Side-chain changes in a nanobody directed at a DUF5318 domain-containing protein

Target, a DUF5318 domain-containing protein from Actinomycetes: MRTQRGLVDYALQRRALLAEVRSGRAGIDDVCDASPYLLRAAKFHGVATDVVCPMCRKEPLTHVYWVYGDEIKHMAGSARVPDELEAMAGTFGEFSVYQVEVCRTCSWNHLVAAFVMGKKGEAAPRRRRAVK

Starting nanobody: DVQLVESGGGLVQPGGSLRLSCAASGFTFSFYIMGWFRQAPGKEREFIGAIAFIGASTWYAYSEKGRFTISRDNSKNTLYLQMNSLRPEDTAVYYCAAGRNMDRSGGNGGYWGQGTLVTVSS

Here is the predicted structure of the unmutated complex.
Amino acid sequence: MRTQRGLVDYALQRRALLAEVRSGRAGIDDVCDASPYLLRAAKFHGVATDVVCPMCRKEPLTHVYWVYGDEIKHMAGSARVPDELEAMAGTFGEFSVYQVEVCRTCSWNHLVAAFVMGKKGEAAPRRRRAVK
Amino acid sequence: DVQLVESGGGLVQPGGSLRLSCAASGFTFSFYIMGWFRQAPGKEREFIGAIAFIGASTWYAYSEKGRFTISRDNSKNTLYLQMNSLRPEDTAVYYCAAGRNMDRSGGNGGYWGQGTLVTVSS
């Protein structure tokens, strides 16, 4: 998406978790635990990718884009496809997007990225909030 | 072996503030997305919001915008919920949760605390 800002990439966390699984410190059932809600979102609102699932290595991953923010009101917590995200970015002030990968076969799931879209200068969530 | 223990609940007046804590043990805290949920009497459990592993990206249900702030301290294995401008409608048992994904359904395979009661009444 060409209008995204403030990208946070979770590739390092993903790599670290996969290392925990390979070492046996995390079980497959602990990481292949996509919720029924996420799996439904992947089925109806998911975006196919060419990336093979790191756990089952049989299926390409699906991406789900969750949206949040005060400016999008009741749409917060819904899954959107890229065309919808671009339309929303032209309509609303700043909102956050959370990109999740999911394997529809083995239920592997992980946060891929977080970023901001929408019109600048609106009261919107920061790209990253402080952790106490 | 895994434990999530909420604390900080109690009786508070309308308009007041309260800070909840969730102490985690038995897992590597920094690999988990943490979330807050609540369940009012006679209602289904509802999602409040969540915070990512590291870097503290947060997201919230619409109904809670602006009044609640989620934070975490990975060095103390502790999740926090700061609640301001409390209303009687906020009366509920508040639960923390840990998972690899966190959405408004709570997700599958995650861990849950036992809950802490918050009562907002004059």

The site spanned helices, strands and loops of the target. Binder F31 in CDR1 lay against target A16, L17 and E20, while F53 in CDR2 sat among target Y10, Q13, H110 and L111. CDR3 covered target L17, V31, S35, Y37, L38 and W66. Binder F47 and W59 both met target Y68, and W59 also reached target Y98.

Residues are numbered sequentially along each chain, without an antibody numbering scheme. All structures and effects on binding were computed rather than measured. Each mutant was made from, and compared with, the best design up to that point, called the working design.

1. A52L, in CDR2, underperformed the starting nanobody in silico. The alanine had rested against target Y10, whereas leucine found no stable partner. The binder shifted, losing hydrogen bonds from its S57 to target Y10 and from its T58 backbone to target Y98, although CDR3 gained polar contacts. The position probably had too little room for leucine, and alanine was retained.

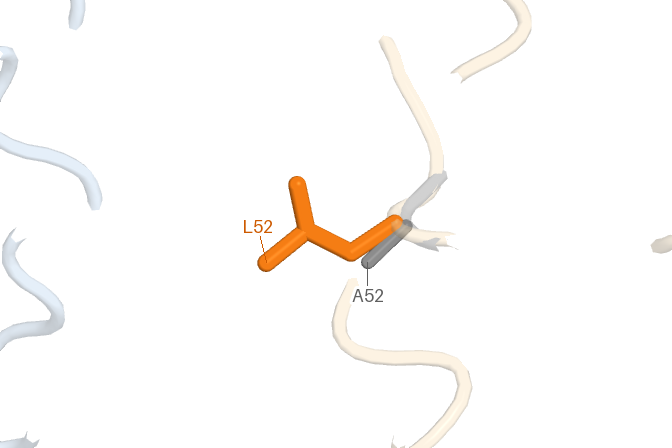
A52L with the old binder superimposed on the new pose, the old side chain gray and the new one orange; target residues are blue in close-ups, but none is near enough to appear here. In every panel, a dashed line is a polar contact in that particular model; the text follows the consensus of the predictions, so the two can differ.

2. F53R, also in CDR2, was expected to be a far weaker binder. Phenylalanine had packed against target Y10, Q13, H110 and L111, and with arginine the nanobody could not be placed reliably. A flexible, charged side chain was presumably a poor substitute for a ring on this partly nonpolar patch. The change was dropped.

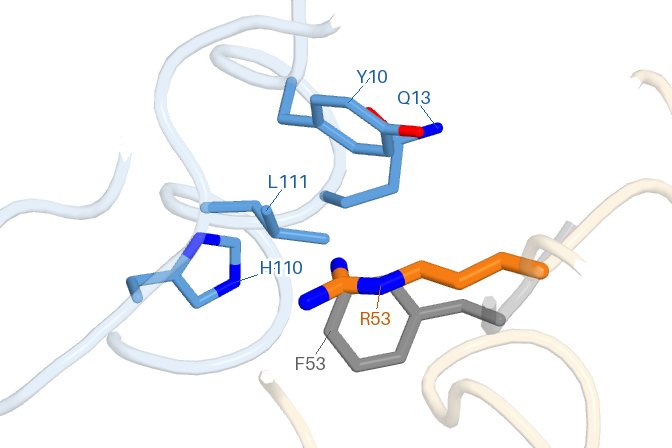
F53R shown with target Y10, Q13, H110 and L111.

3. I54D outperformed the starting nanobody in silico and became the working design. This CDR2 isoleucine had only grazed target Y10 and Q13, and aspartate likewise just brushed Q13. The contacts did not explain the gain, though removing a β-branched side chain from the edge of the site may have suited the loop.

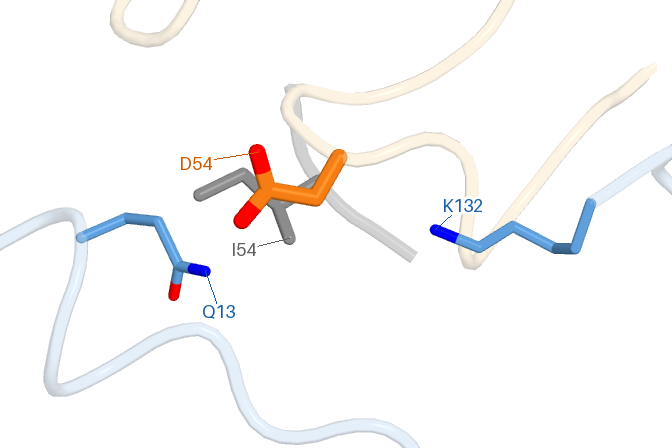
I54D shown with target Q13 and K132.

4. G107S, in CDR3, was expected to help and was carried forward. Glycine had made no lasting contact, but serine lay against target P36, and binder R104 gained contact with target G77. A small polar side chain may have added a little contact surface while making the loop less flexible.

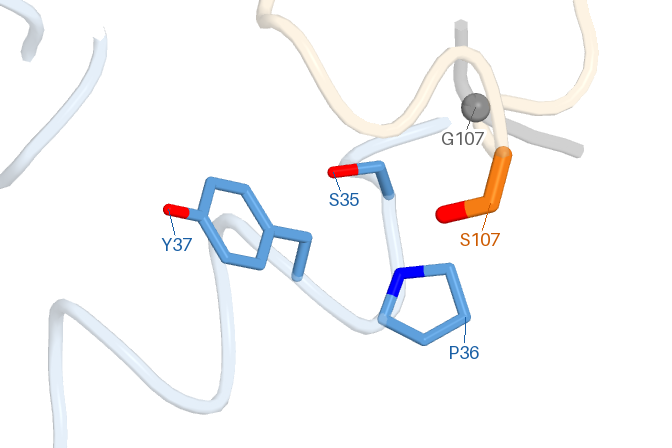
G107S beside target S35, P36 and Y37.

5. F53Y performed about as well as the working design in silico. Tyrosine preserved the packing against target Y10, Q13, H110 and L111 and added a hydrogen bond to the L111 backbone, while binder S107 lost touch with target P36. The aromatic ring appeared to be what mattered, and phenylalanine stayed.

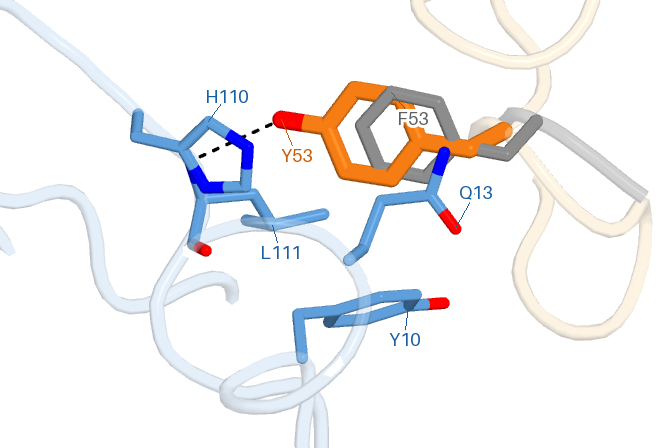
F53Y among target Y10, Q13, H110 and L111.

6. Y32G, in CDR1, was expected to hurt greatly and was rejected. Neither residue touched the target consistently, yet binder F53 lost contact with target H110, R104 lost its hydrogen bond to target Y37, and S107 left target P36. New polar contacts from binder R100 did not compensate. The tyrosine may have supported the binding loops from within the nanobody, a role that glycine could not fill.

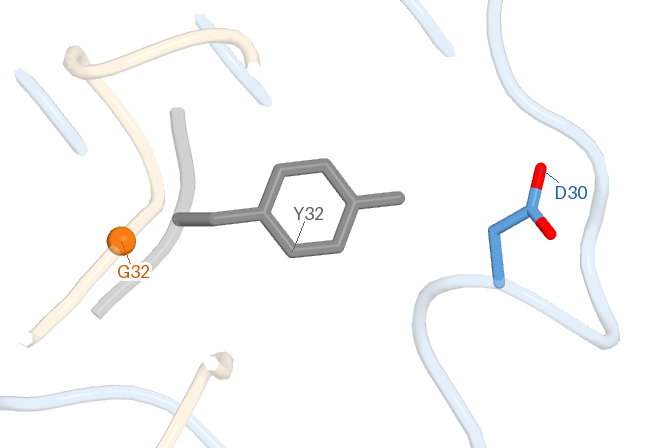
Y32G shown with target D30.

7. S107H left predicted binding essentially unchanged, so serine remained. Where serine had packed against target P36, histidine only skimmed S35 and P36; elsewhere, binder T69 met target R128. Close packing on the proline therefore seemed dispensable, and the position tolerated a larger polar residue.

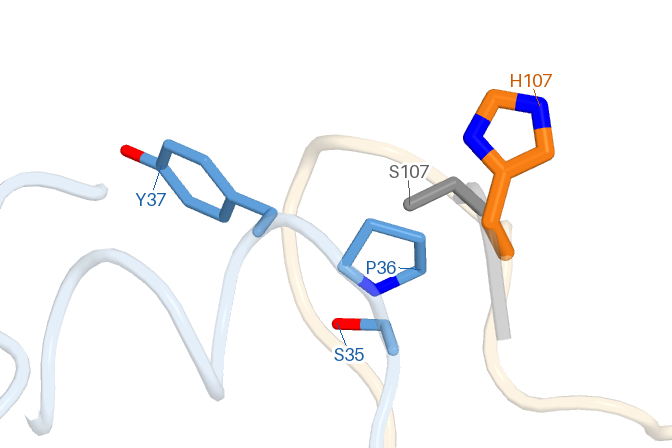
S107H beside target S35, P36 and Y37.

8. G110K, in CDR3, was expected to be a stronger binder and joined I54D and G107S in the working design. Glycine had scarcely reached target D33, whereas lysine formed a salt bridge with target D30. A positive charge plausibly suited this acidic stretch, which also included D29. Other contacts rearranged as well. The binder gained hydrogen bonds from S107 to target S35 and from the R104 backbone to target Y68, while losing those from D103 to target S35 and from R104 to target Y37.

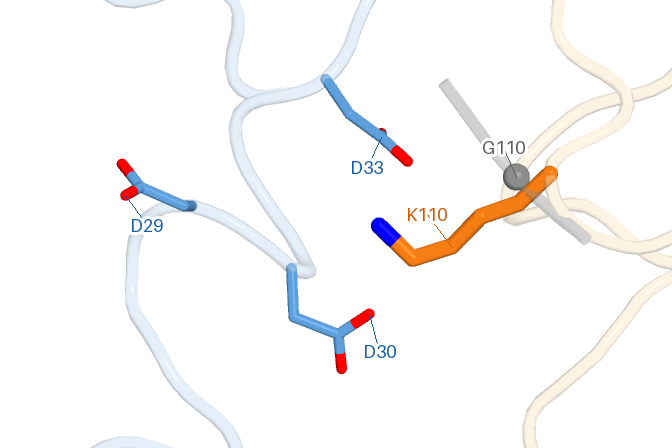
G110K shown with target D29, D30 and D33.

9. F53Y, now made in the design carrying K110, was again expected neither to help nor to hurt. The ring kept the same target neighbors, and the hydrogen bond to the target L111 backbone reappeared. That bond may only have repaid the cost of taking the hydroxyl out of water. The working design kept phenylalanine.

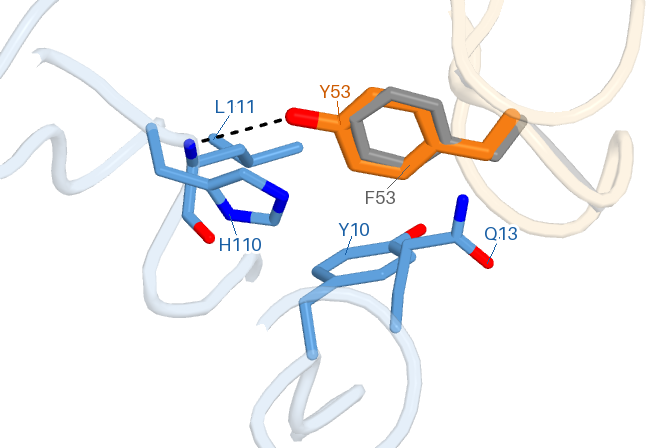
F53Y with target Y10, Q13, H110 and L111 drawn.

10. D54M roughly matched the working design in silico and was not adopted. By this stage the aspartate was hydrogen-bonded to target Y10. Methionine gave up that bond and only brushed target Q13, while binder F31 lost contact with Q13 and S107 lost its bond to target S35. Because an uncharged residue served about equally well, the earlier gain at this position probably owed more to removing isoleucine than to adding a charge.

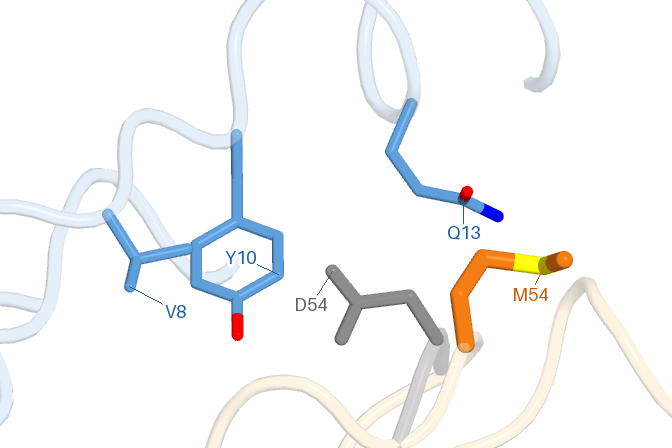
D54M near target V8, Y10 and Q13.

11. T58N, in CDR2, made no appreciable difference to predicted binding. The hydrogen bond to target Y98 came from the binder's backbone and survived the change. Asparagine also bonded to the backbone of target R128 and touched A130, but these residues lay near the C-terminus, where a possibly mobile chain may have offered little stabilization. Threonine was kept.

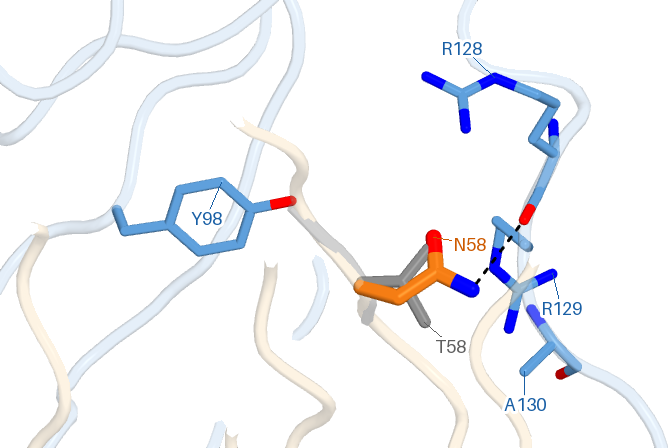
T58N shown with target Y98, R128, R129 and A130.

12. F31V, in CDR1, underperformed in silico and was set aside. Phenylalanine had stretched across target Q13, A16, L17 and E20, whereas valine hardly reached E20. The binder shifted, losing the bond from its S30 backbone to target Q13 and the contact of F53 with target L111, though R100 gained a salt bridge to target E20. Valine was probably too small to cover this face of the helix.

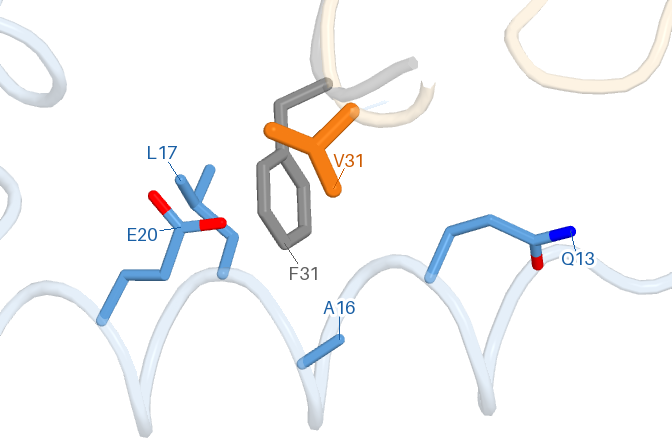
F31V beside target Q13, A16, L17 and E20.

13. With D103K in CDR3, the nanobody was expected to be a much weaker binder. Aspartate had lain against target Y37 and W66. Lysine kept Y37 and made a backbone hydrogen bond to target Y68, but lost W66. The pose moved, separating binder S30 and F31 from target Q13 and breaking the bond from R104 to the target A76 backbone. Either the added length or the reversed charge could have been responsible, and aspartate was retained.

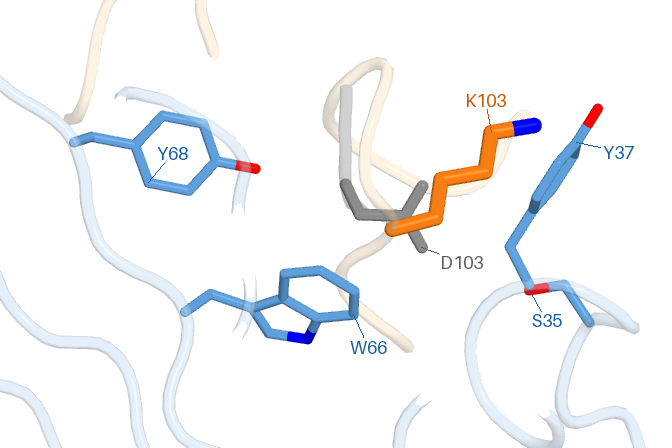
D103K shown with target S35, Y37, W66 and Y68.

14. R100D, also in CDR3, underperformed by a wide margin in silico and was discarded. Arginine had packed against target L17 and hydrogen-bonded to the backbone of target D30. Aspartate instead engaged target S35 and L38, with the nanobody in a different pose. It probably lacked the reach for the original contacts, and its negative charge would have been unfavorable near target D29, D30 and D33.

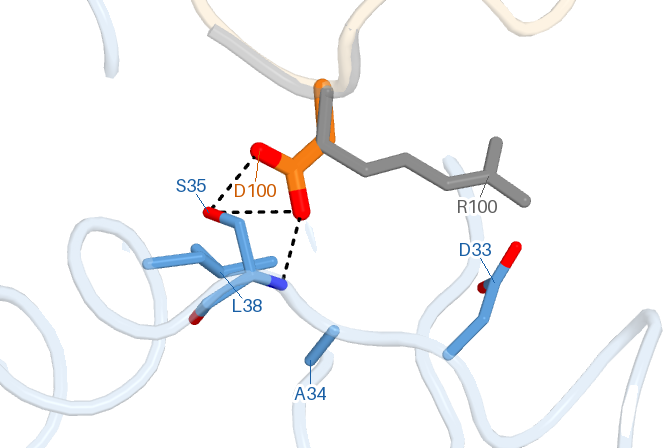
R100D with the old binder superimposed on the new pose, showing target D33, A34, S35 and L38.

15. Y111H, at the end of CDR3, was expected to have little effect and was not carried forward. Neither side chain held a stable contact with the target. The neighboring binder K110 gained packing against target D30 and a salt bridge to D33, without any clear benefit overall.

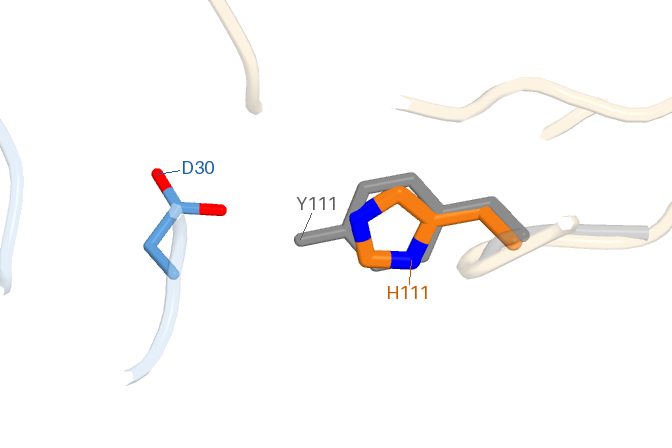
Y111H shown with target D30.

16. N108T, in CDR3, was expected to hurt. Asparagine had hydrogen-bonded to the backbone of target D33 and S35 and to the S35 side chain, while packing against A34 and S35. Threonine kept only the packing on S35, and the binder's R104 backbone lost its bond to target Y68. The amide, with its greater reach and separate donor and acceptor groups, seemed the better match for this target loop, and asparagine stayed.

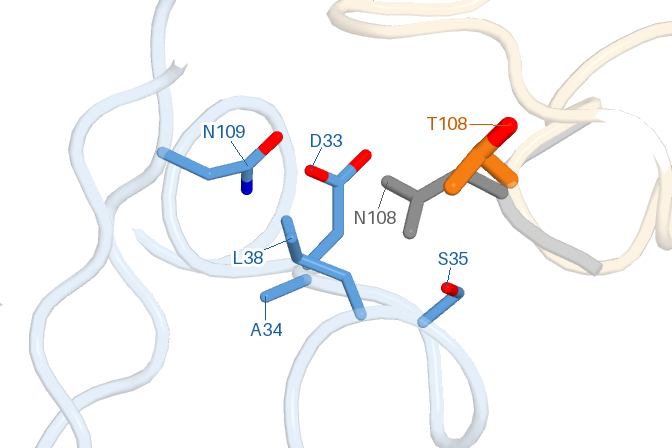
N108T near target D33, A34, S35, L38 and N109.

17. I33F, in CDR1, underperformed severely in silico and was rejected. Isoleucine had rested on target L111, but the phenylalanine mutant yielded no dependable binding pose, so its contacts could not be assessed. One possibility was that the larger, rigid ring crowded a region also used by binder F53.

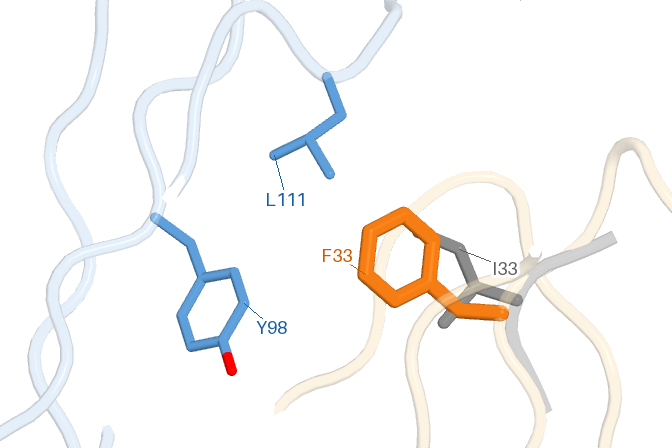
I33F shown with target Y98 and L111.

18. S107L was expected to be a weaker binder, and serine was kept. In the working design the serine hydrogen-bonded to target S35, whereas leucine made no consistent contact. Binder D103 also lost target W66, and R104 lost its bonds to target Y68 and A76, although some packing appeared elsewhere. Since histidine had been tolerated, the nonpolar character or shape of leucine was a likelier cause than size alone.

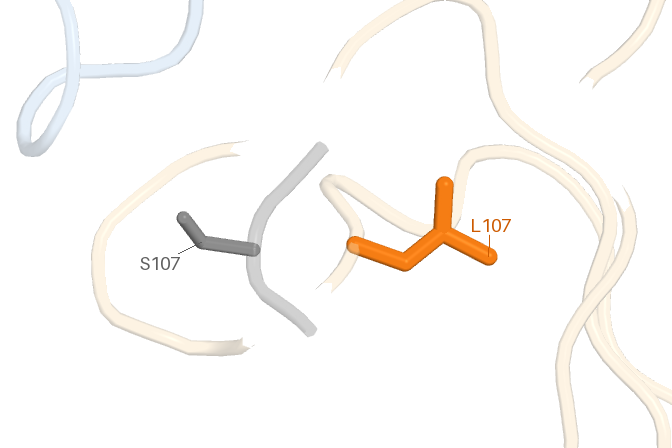
S107L with the old binder superimposed on the new pose and no target residue near enough to be drawn.

The best design overall carried I54D, G107S and G110K. It far outperformed the starting nanobody in silico, and its interface was predicted with confidence.

Final nanobody: DVQLVESGGGLVQPGGSLRLSCAASGFTFSFYIMGWFRQAPGKEREFIGAIAFDGASTWYAYSEKGRFTISRDNSKNTLYLQMNSLRPEDTAVYYCAAGRNMDRSGSNGKYWGQGTLVTVSS

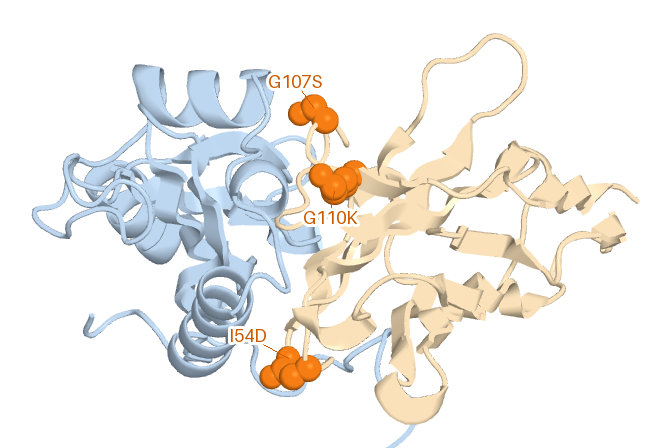
The whole final complex, with the target pale blue, the binder pale orange and the side chains that differ from the start as orange spheres.

Taken together, the predictions favored aromatic side chains at binder position 31, across the target helix from Q13 to E20, and at position 53, against target Y10, H110 and L111. Phenylalanine and tyrosine served equally at 53. Nearby, the small A52 and the aliphatic I33 were preferred to larger replacements, and Y32 mattered despite having no steady contact of its own. In CDR3, the predictions favored long, positive side chains at 100 and 110, facing the acidic stretch around target D30. They also favored aspartate at 103 against target Y37 and W66, with a polar residue at 107 and asparagine at 108 beside target S35.

Binder position 54 accepted aspartate or methionine, and positions 58 and 111 each tolerated the replacement tried. Added hydrogen bonds at 53 and 58 brought no clear predicted gain. On this computed evidence, the features to avoid were extra bulk at 33 or 52, loss of the ring at 31, 32 or 53, charge reversal at 100 or 103, isoleucine at 54, leucine at 107 and loss of the amide at 108.